# Reading a Nanobody Interface, Replacement by Replacement

The target is a Sel1 repeat family protein from Reyranella soli, possibly one domain of it; Sel1 repeats are short helical units that stack side by side. The binder is a nanobody of 118 residues.

Target sequence: MGADRGDPACQSMLGLLYFRGQGVPQDYVLAHKWLNLAASAAEPDAVGWRDQIASMMTSQQIAEAQRLARDWKPK

Starting nanobody: QVQLVESGGGLVQPGGSLRLSCAASGFTFSEYVMNWYRQVPGQGLEWVTSIYPGGSTFYADSVKGRFTVSRDNPKSTVSLQMNSLKPEDTGVYYCMAWRLLPLSPDHWGQGTQVTVSS

The predicted pose of the binder on its target:
């Protein structure tokens, strides 16, 4: 998947796969990270998806997801 | 009333093929992520594949290259072509639909039995 190369559509789809635990262990922190990256690239719906998932997370989880997104660099 | 009805299951020999269908009603089909799950004897419920509204598809590693998911939005159906079937593919196959915005409950069908056996 092109998420590690900065493809915003791939980033949003990876976020949803983590949200559902489909092909990867379910992980709301990683779901938020990838949706946040897609949202910063103006991928459609990514802001709303990120915020819906954030409503299911603790403030500590959101802070970690934000740190992971901030520190992320394309490969 | 949301309904998902699977069909196409049956008994097949190893190496054979089956095509499952899931007929949907009671929601705007084109907005939903359509999924196949299976219940394998002695194991929990296992995700098999998903097809998103835009047409993107994703597969569990165990079925990649053998299974193909497709959707027909005008007919409100999702299909699963299963080729090169193995005994470990035996199980009850469930169709499932969900949407994130607005978030829906998960909607499940009643399942169709697939048996791969000599």
């Amino acid at each position: 998947m092109g998420a590690d190369r900065g493809d915003p559509a791939c980033q949003s789809m990876l976020g949803l796969l983590y949200f559902r635990g489909q092909g990867v262990p379910q992980d709301y922190v990683l779901a938020h990270k990838w949706l946040n990256l897609a949202a910063s690239a103006a991928e459609p719906d990514a802001v709303g998806w990120r915020d819906q998932i954030a409503s299911m997370m603790t403030s500590q989880q959101i802070a970690e997801a934000q740190r992971l997104a901030r520190d992320w660099k394309p490969k | 009333q949301v309904q998902l009805v699977e069909s196409g299951g049956g008994l097949v020999q190893p190496g054979g093929s089956l095509r499952l269908s899931c007929a949907a009603s009671g929601f705007t089909f084109s907005e939903y992520v359509m999924n196949w799950y299976r219940q394998v004897p002695g194991q929990g419920l296992e995700w098999v594949t998903s097809i998103y509204p835009g047409g993107s598809t994703f597969y569990a590693d165990s079925v990649k290259g053998r299974f193909t998911v497709s959707r027909d939005n005008p007919k409100s159906t999702v299909s699963l072509q299963m080729n090169s079937l193995k005994p470990e593919d035996t199980g009850v196959y469930y169709c499932m639909a969900w949407r994130l915005l607005p978030l829906s409950p998960d909607h499940w069908g009643q399942g169709t039995q697939v048996t791969v056996s000599s």

Residues are numbered sequentially along each chain shown, not by an antibody scheme. Every structure and every outcome below is computed by a model; nothing has been measured.

The site lies mostly on helices. Its greasy part includes the target's Met13, Leu16, Leu17, Phe19 and Trp49. Around it sit charged residues: Arg5 and Arg20 are positive, while Asp7, Glu43 and Asp45 are negative. In the starting model, the binder's CDR2 residues Tyr52 and Phe58 cover Met13 and its neighbours. CDR3 brings Trp98, Leu100 and Leu101 to Phe19 and Trp49, and Asp106 forms a salt bridge with Arg20. The binder's Asn35, Tyr37 and Ser50 hydrogen-bond to the target's Gln22.

Each mutant is compared with the parent, the best design so far.

## 1. Phe58 to Met and Leu103 to Ser

In the parent, Phe58 in CDR2 packs against the target's Met1, Met13 and Leu17, and Leu103 in CDR3 rests on its Met56. With both replacements, the mutant underperforms in silico by a wide margin, and the parent stays. The model gives no reliable placement, so new contacts cannot be read. Serine is small and polar, which probably suits a greasy contact poorly, but the two changes are not separated.

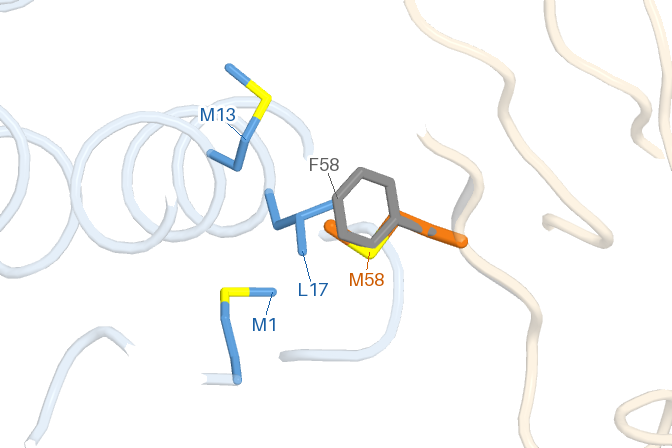
Phe58 to Met, with the old side chain in gray, the new one in orange and the target's Met1, Met13 and Leu17 in blue, the mutant laid onto the parent's pose. In every panel, a dashed line is a polar contact in that particular model; the description keeps to bonds found in a majority of the models.

## 2. Ser50 to Gly

Ser50, in CDR2, hydrogen-bonds to the target's Gln22. This single replacement leaves the binder with no side chain at that position beyond a hydrogen. The modelled interface deteriorates sharply, and the parent is kept. No trustworthy pose comes back, but the likely cost is the polar group that reached Gln22.

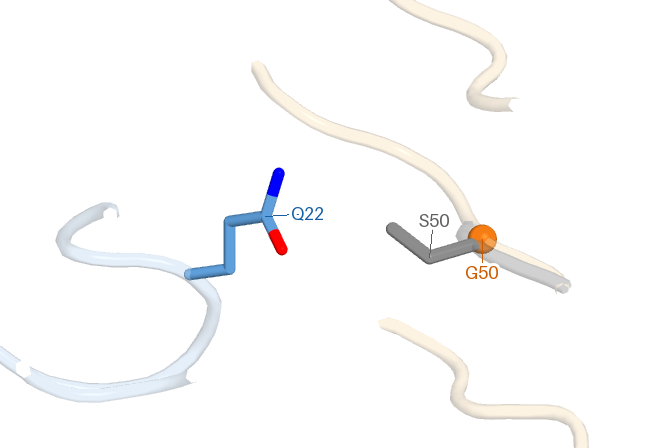
Ser50 to Gly beside the target's Gln22, the mutant laid onto the parent's pose.

## 3. Leu100 to Ser

Leu100 sits in CDR3 and packs on the target's Phe19, Trp49 and Gln52. Serine is shorter and polar. The mutant is predicted to bind far worse, so the parent carries on. Its placement is too uncertain to list contacts. Since nothing else changes, the loss belongs to this position, and the missing greasy bulk beside Phe19 and Trp49 is a reasonable explanation.

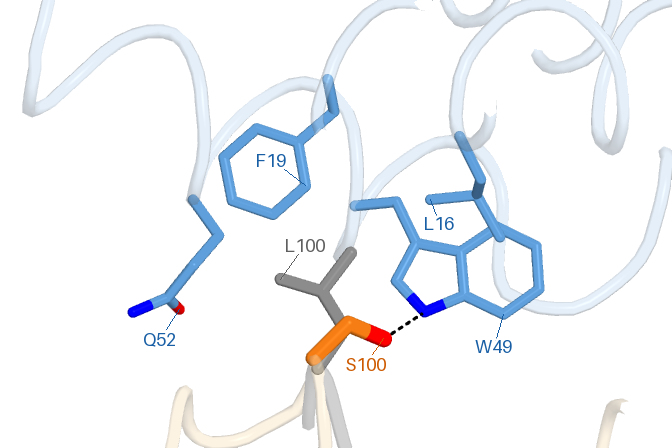
Leu100 to Ser, with the target's Leu16, Phe19, Trp49 and Gln52 drawn.

## 4. Tyr52 to Ser, Phe58 to Tyr, Trp98 to Phe and Leu101 to Ile

Four replacements arrive together. In the parent, Tyr52 packs on the target's Met13 and Leu16, Phe58 on Met1, Met13 and Leu17, Trp98 on Phe19 and Arg20, and Leu101 on Gly48 and Trp49. The mutant comes out plainly behind in the prediction, though not by the widest margin, and the parent remains. The model does not settle on a pose. Tyr52 to Ser is the most drastic loss of bulk and may contribute, but nothing here isolates it.

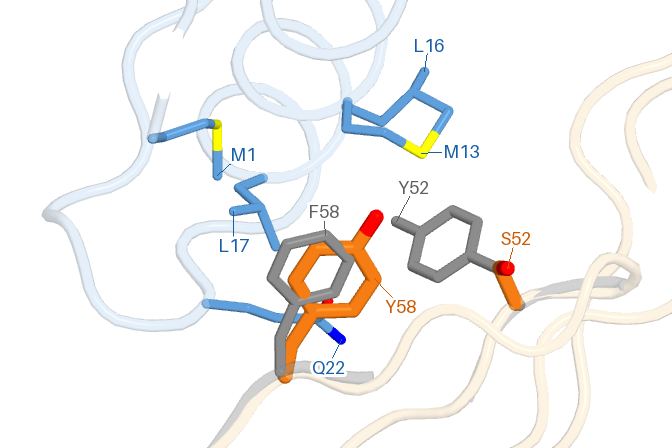
Phe58 to Tyr and Tyr52 to Ser near the target's Met1, Met13, Leu16, Leu17 and Gln22, the mutant laid onto the parent's pose.

## 5. Trp98 to Asp, Leu100 to Phe, Leu101 to Asp and Leu103 to Met

All four replacements fall in CDR3. The old residues touch the target's Phe19 and Arg20 (Trp98), Phe19, Trp49 and Gln52 (Leu100), Gly48 and Trp49 (Leu101) and Met56 (Leu103). In silico, the mutant underperforms heavily, and the parent holds its place. Its contacts cannot be assigned with confidence. Two new negative charges in a largely greasy region are a plausible burden, although the share of each change is unknown.

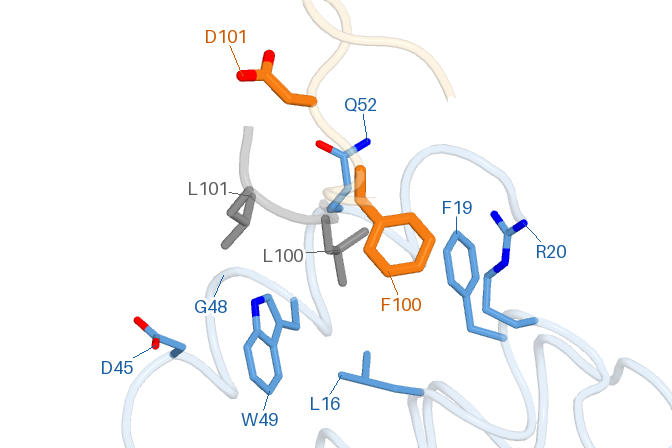
Leu100 to Phe and Leu101 to Asp near the target's Leu16, Phe19, Arg20, Asp45, Gly48, Trp49 and Gln52, the mutant laid onto the parent's pose.

## 6. Tyr52 to Phe, Gly54 to Ser, Phe58 to Pro and Trp98 to Phe

Tyr52 packs on the target's Met13 and Leu16, Phe58 on Met1, Met13 and Leu17, and Trp98 on Phe19 and Arg20. Gly54, in CDR2, has no steady contact. With these four replacements, the mutant outperforms the parent in silico and becomes the new parent.

The pose shifts. Phe52 now meets the target's Ser12, Met13, Leu16 and Trp49; Ser54 packs on Pro44 and hydrogen-bonds to Asp45; Pro58 lies on Ala9, Cys10 and Met13; Phe98 touches Leu16 and Arg20. The binder's Val33 gains Trp49, and its Trp47 trades Gln22 and Gly23 for Met13. Tyr37 now packs on Gln22, while Asn35 loses its hydrogen bond there. More greasy contact probably helps, but the gain belongs to the set.

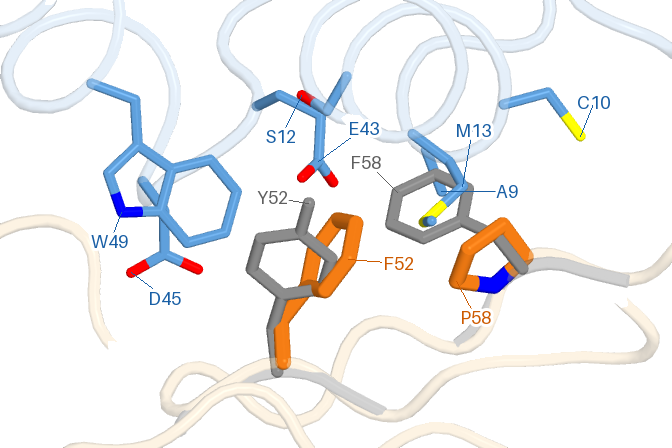
Tyr52 to Phe and Phe58 to Pro near the target's Ala9, Cys10, Ser12, Met13, Glu43, Asp45 and Trp49, the old binder laid onto the new pose.

## 7. Val33 to Ile and Pro58 to Tyr

Val33, in CDR1, packs on the target's Trp49, and Pro58 on Ala9, Cys10 and Met13. Both replacements add size. The mutant is predicted to bind much worse, and the parent stays in use. The modelled pose is not dependable. A bulky tyrosine may not fit where compact proline sits in this shifted arrangement, though the isoleucine could also matter.

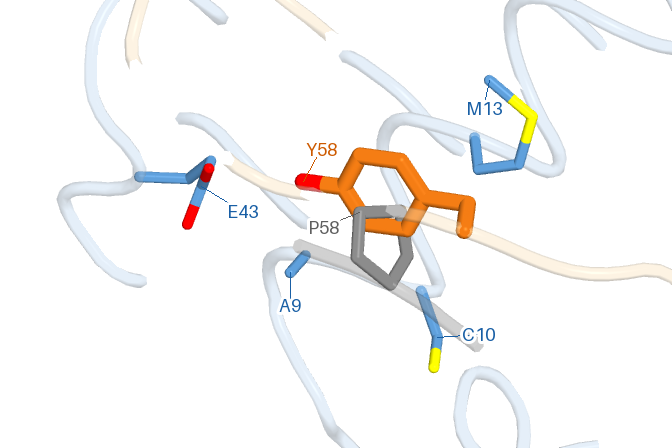
Pro58 to Tyr, with the target's Ala9, Cys10, Met13 and Glu43 drawn.

## 8. Phe52 to Leu and Phe98 to Trp

Phe52 packs on the target's Ser12, Met13, Leu16 and Trp49; Phe98 packs on Leu16 and Arg20. One replacement removes an aromatic ring and the other installs a larger one. The modelled interface deteriorates badly, leaving the parent unchanged. No firm contacts can be given for the mutant. Losing the ring at 52, which lies against Trp49, is one possible cause; the pair cannot be untangled.

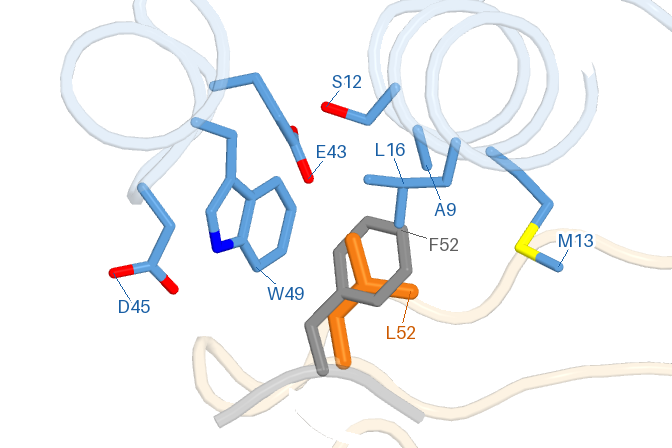
Phe52 to Leu near the target's Ala9, Ser12, Met13, Leu16, Glu43, Asp45 and Trp49.

## 9. Pro53 to Arg, Ser56 to Gly, Tyr59 to Phe and Phe98 to Thr

Pro53 packs on the target's Trp49, Ser56 hydrogen-bonds to Glu43, Tyr59 grazes Cys10, and Phe98 packs on Leu16 and Arg20. After the four replacements, the mutant falls far behind in the prediction, so the parent is retained.

Here the new contacts are readable. Arg53 forms a salt bridge with the target's Asp45, as opposite charges should. Yet Gly56 only brushes Ala9, Phe59 has no steady contact, and Thr98 keeps just a hydrogen bond to Arg20. Ser54 switches its hydrogen bond from Asp45 to Glu43, Phe52 leaves Leu16, and the binder's Asp61 loses its salt bridge with Arg5. One gained charge pair apparently does not repay these losses.

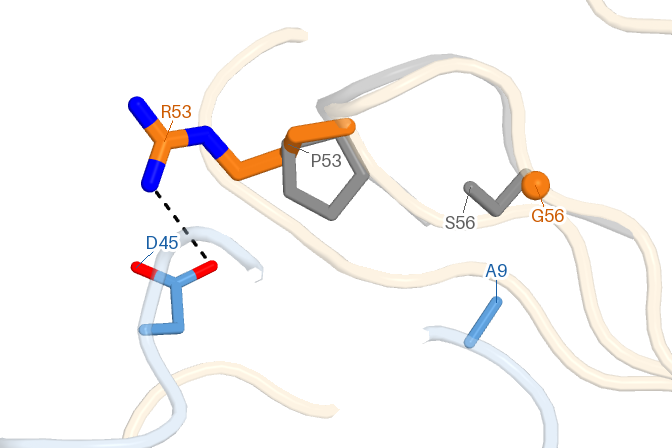
Pro53 to Arg and Ser56 to Gly near the target's Ala9 and Asp45, the old binder laid onto the new pose.

## 10. Leu101 to Val and Leu103 to Phe

In the current parent, Leu101 packs on the target's Gly48, Trp49 and Gln52, while Leu103 packs on Phe19. With these two replacements, the mutant comes out ahead in the prediction and takes over as parent. Val101 keeps Trp49 and Gln52 but gives up Gly48. Phe103 stays on Phe19, which the binder's Phe98 now touches too, while Phe52 loses Leu16. An aromatic ring at 103 seems a good partner for Phe19, though the two changes are not tested apart.

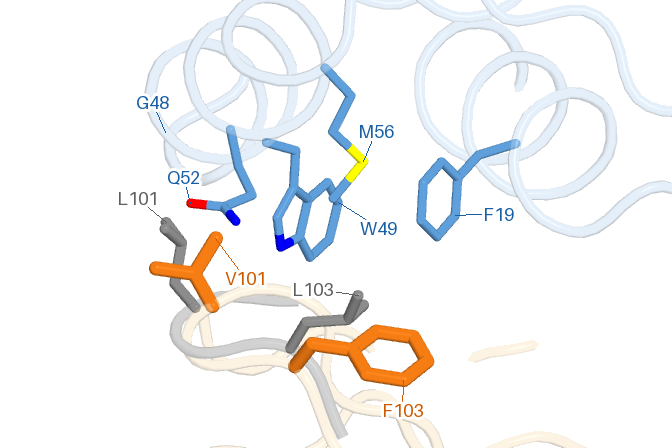
Leu101 to Val and Leu103 to Phe, with the target's Phe19, Gly48, Trp49, Gln52 and Met56 drawn.

## 11. Ser50 to Gln, Tyr59 to Asp, Val101 to Ser and Asp106 to Ser

Ser50 and Tyr59 make only marginal contact, with the target's Met13 and Cys10. Val101 packs on Trp49 and Gln52, and Asp106 holds a salt bridge with Arg20. Together the replacements produce a mutant predicted to bind far worse; the parent does not change. Its pose is unreliable. Serine at 106 has no charge to offer Arg20, a likely part of the loss among four candidates.

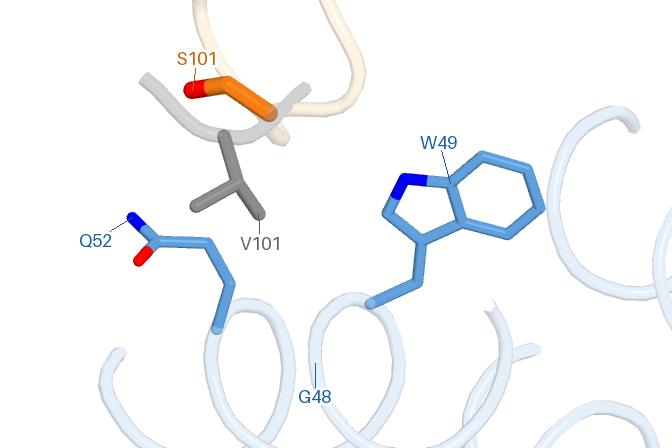
Val101 to Ser near the target's Gly48, Trp49 and Gln52, the mutant laid onto the parent's pose.

## 12. Ser56 to Trp

Ser56, in CDR2, hydrogen-bonds to the target's Glu43. The single replacement exchanges a small polar side chain for a large aromatic one. In silico, the mutant underperforms by a large margin, and the parent goes forward. The model cannot place it securely. Tryptophan's bulk is probably poorly suited to a spot where serine fits beside a charged residue.

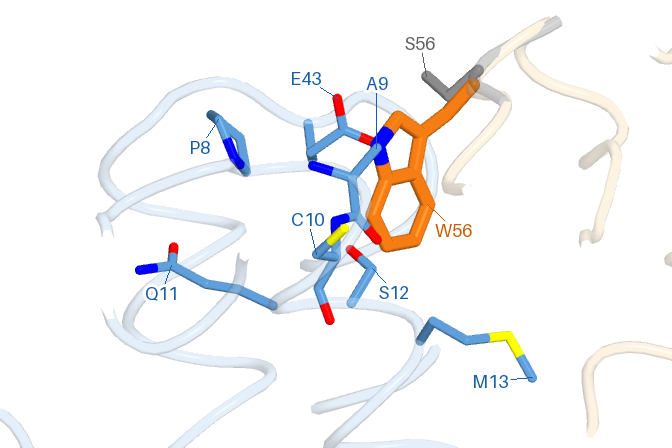
Ser56 to Trp near the target's Pro8, Ala9, Cys10, Gln11, Ser12, Met13 and Glu43, the mutant laid onto the parent's pose.

## 13. Val33 to Trp and Asp106 to Gln

Val33 packs on the target's Trp49, and Asp106 forms its salt bridge with Arg20. With both replaced, the modelled interface deteriorates greatly, and the parent survives. No contacts can be read with confidence. Glutamine is polar but neutral, so it cannot restore the charge pair; the much larger residue at 33 may also contribute.

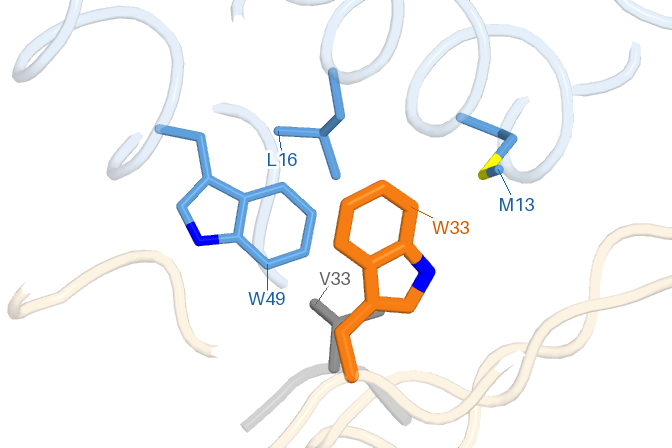
Val33 to Trp, with the target's Met13, Leu16 and Trp49 drawn.

## 14. Phe98 to Tyr

Phe98 packs on the target's Leu16, Phe19 and Arg20. The single replacement keeps the ring and adds a hydroxyl group. The mutant is predicted to bind far worse, and the parent stands. Tyr98 keeps only Arg20. Phe52 and Leu100 gain Leu16, and Phe103 gains Gln52, but Leu100 loses Gln52 and Val101 loses Trp49. The added polar group probably sits poorly against Leu16 and Phe19.

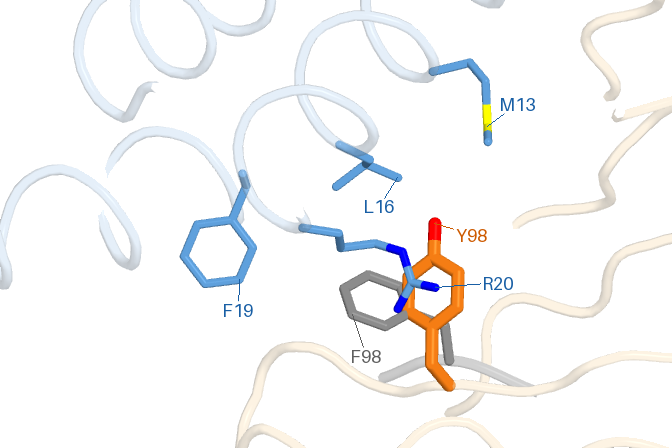
Phe98 to Tyr, with the target's Met13, Leu16, Phe19 and Arg20 drawn.

## 15. Ser54 to Thr and Asp106 to Arg

Ser54 packs on the target's Pro44 and hydrogen-bonds to Asp45 through both its side chain and its backbone. Asp106 pairs with Arg20. Once these are replaced, the mutant trails far behind in the prediction, and the parent is unchanged. The pose is not resolved. Arginine at 106 would put positive charge near positive Arg20, a likely source of repulsion, while the effect of threonine remains unknown.

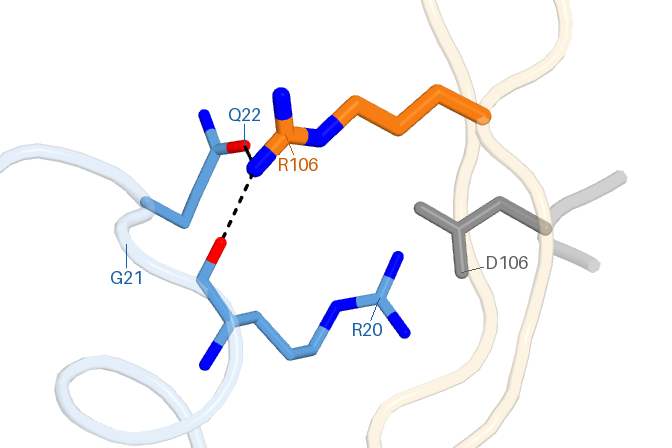
Asp106 to Arg, with the target's Arg20, Gly21 and Gln22 drawn.

## 16. Asn35 to Ile

Asn35, in CDR1, makes only a glancing contact with the target's Met13. The replacement swaps a polar side chain for a greasy one. The mutant outperforms in silico and becomes the parent. Ile35 touches Met13 just as lightly, but the binder's Trp47 gains Leu17 and its Met96 gains Arg20. The direct contact does not explain the gain; an indirect effect on neighbouring residues is possible.

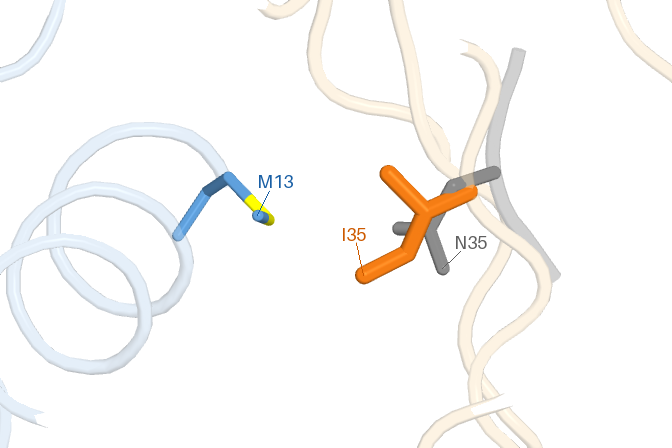
Asn35 to Ile, with the target's Met13 drawn.

## 17. Ser54 to Tyr and Met96 to Gln

Ser54 now packs on the target's Pro44, and Met96, in CDR3, packs on Arg20. Following the two replacements, the modelled interface deteriorates markedly, and the parent remains in place. Tyr54 covers both Pro44 and Asp45, yet Gln96 has no steady contact. Ile35 gains Met13, Tyr37 gains Leu17 and Phe52 gains Leu16. Against that, Lys64 loses its salt bridge with Asp7, and Val101 loses Trp49 and Gln52. Those losses may outweigh the gains, but the contacts do not assign blame.

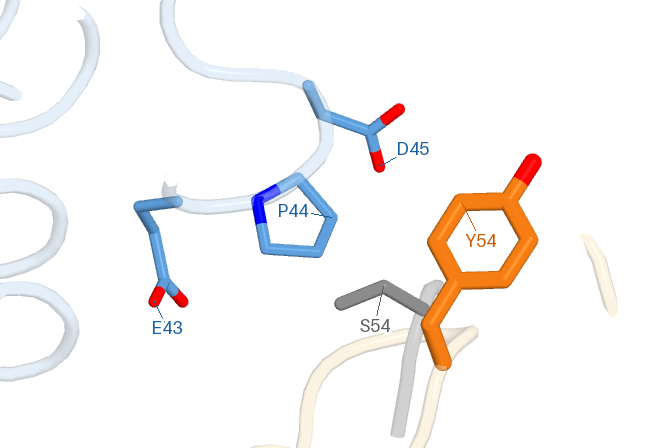
Ser54 to Tyr, with the target's Glu43, Pro44 and Asp45 drawn.

## 18. Leu100 to Ile and Phe103 to Arg

Leu100 packs on the target's Phe19, Trp49, Gln52 and Ile53, and Phe103 packs on Phe19. This pair of replacements yields a mutant predicted to bind far worse, so the parent stays. Ile100 reaches Leu16, Phe19 and Trp49 but misses Gln52 and Ile53. Arg103 still touches Phe19. Elsewhere, Trp47 loses Leu17, Met96 loses Arg20 and Val101 loses Trp49. Exchanging an aromatic ring for a charged chain beside Phe19 is a likely weakness, not an isolated one.

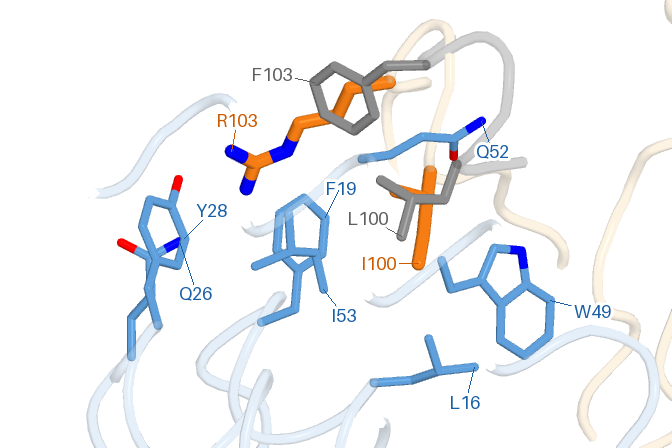
Leu100 to Ile and Phe103 to Arg near the target's Leu16, Phe19, Gln26, Tyr28, Trp49, Gln52 and Ile53.

## The Final Design

The best design is the mutant from trial 16, carrying the replacements of trials 6, 10 and 16. It is predicted to bind far better than the starting nanobody, and its modelled pose is confident.

Final nanobody: QVQLVESGGGLVQPGGSLRLSCAASGFTFSEYVMIWYRQVPGQGLEWVTSIFPSGSTPYADSVKGRFTVSRDNPKSTVSLQMNSLKPEDTGVYYCMAFRLVPFSPDHWGQGTQVTVSS

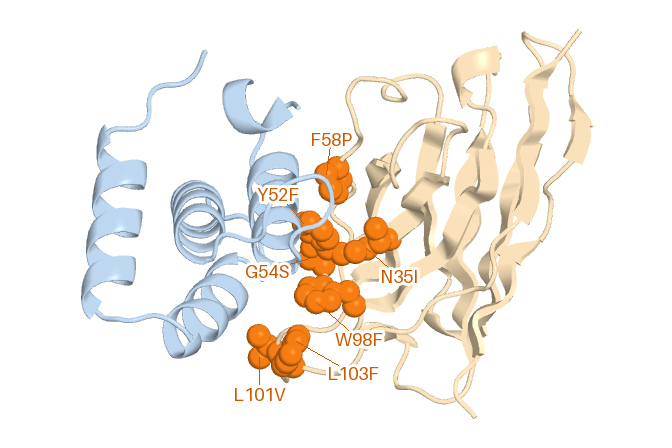
The whole final complex, with the target in pale blue, the binder in pale orange and the side chains that differ from the start as orange spheres.

## What This Target Wants from a Binder

The predictions favor a greasy CDR3 surface against the target's Phe19 and Trp49. Leucine suits position 100: serine alone is costly there, while phenylalanine and isoleucine fail only in company. Phenylalanine suits 98, where adding just a hydroxyl is costly. It also belongs to the better set at 103, and valine does at 101. Polar or charged replacements at 101 and 103 appear only in losing sets.

In CDR2, the favored set has phenylalanine at 52, serine at 54 and proline at 58, next to the target's Met13 and Pro44. Their separate contributions are unknown. Position 56 wants something small and polar near Glu43; tryptophan alone is costly. Glycine at 50 is costly in the starting pose, but was not retested after the shift. In CDR1, isoleucine at 35 helps by itself, for reasons the contacts leave open.

Charge matters at the edges. Aspartate at 106 pairs with Arg20, and serine, glutamine and arginine there all sit in losing mutants, always with other changes. The binder's Asp61 and Lys64 pair with Arg5 and Asp7; neither was ever replaced, so their value is inferred from contacts alone.

The predictions therefore favor keeping the greasy centre greasy, matching opposite charges around it, and avoiding extra bulk at 56. They also caution against chasing one new salt bridge, as with arginine at 53, when other contacts are lost along the way.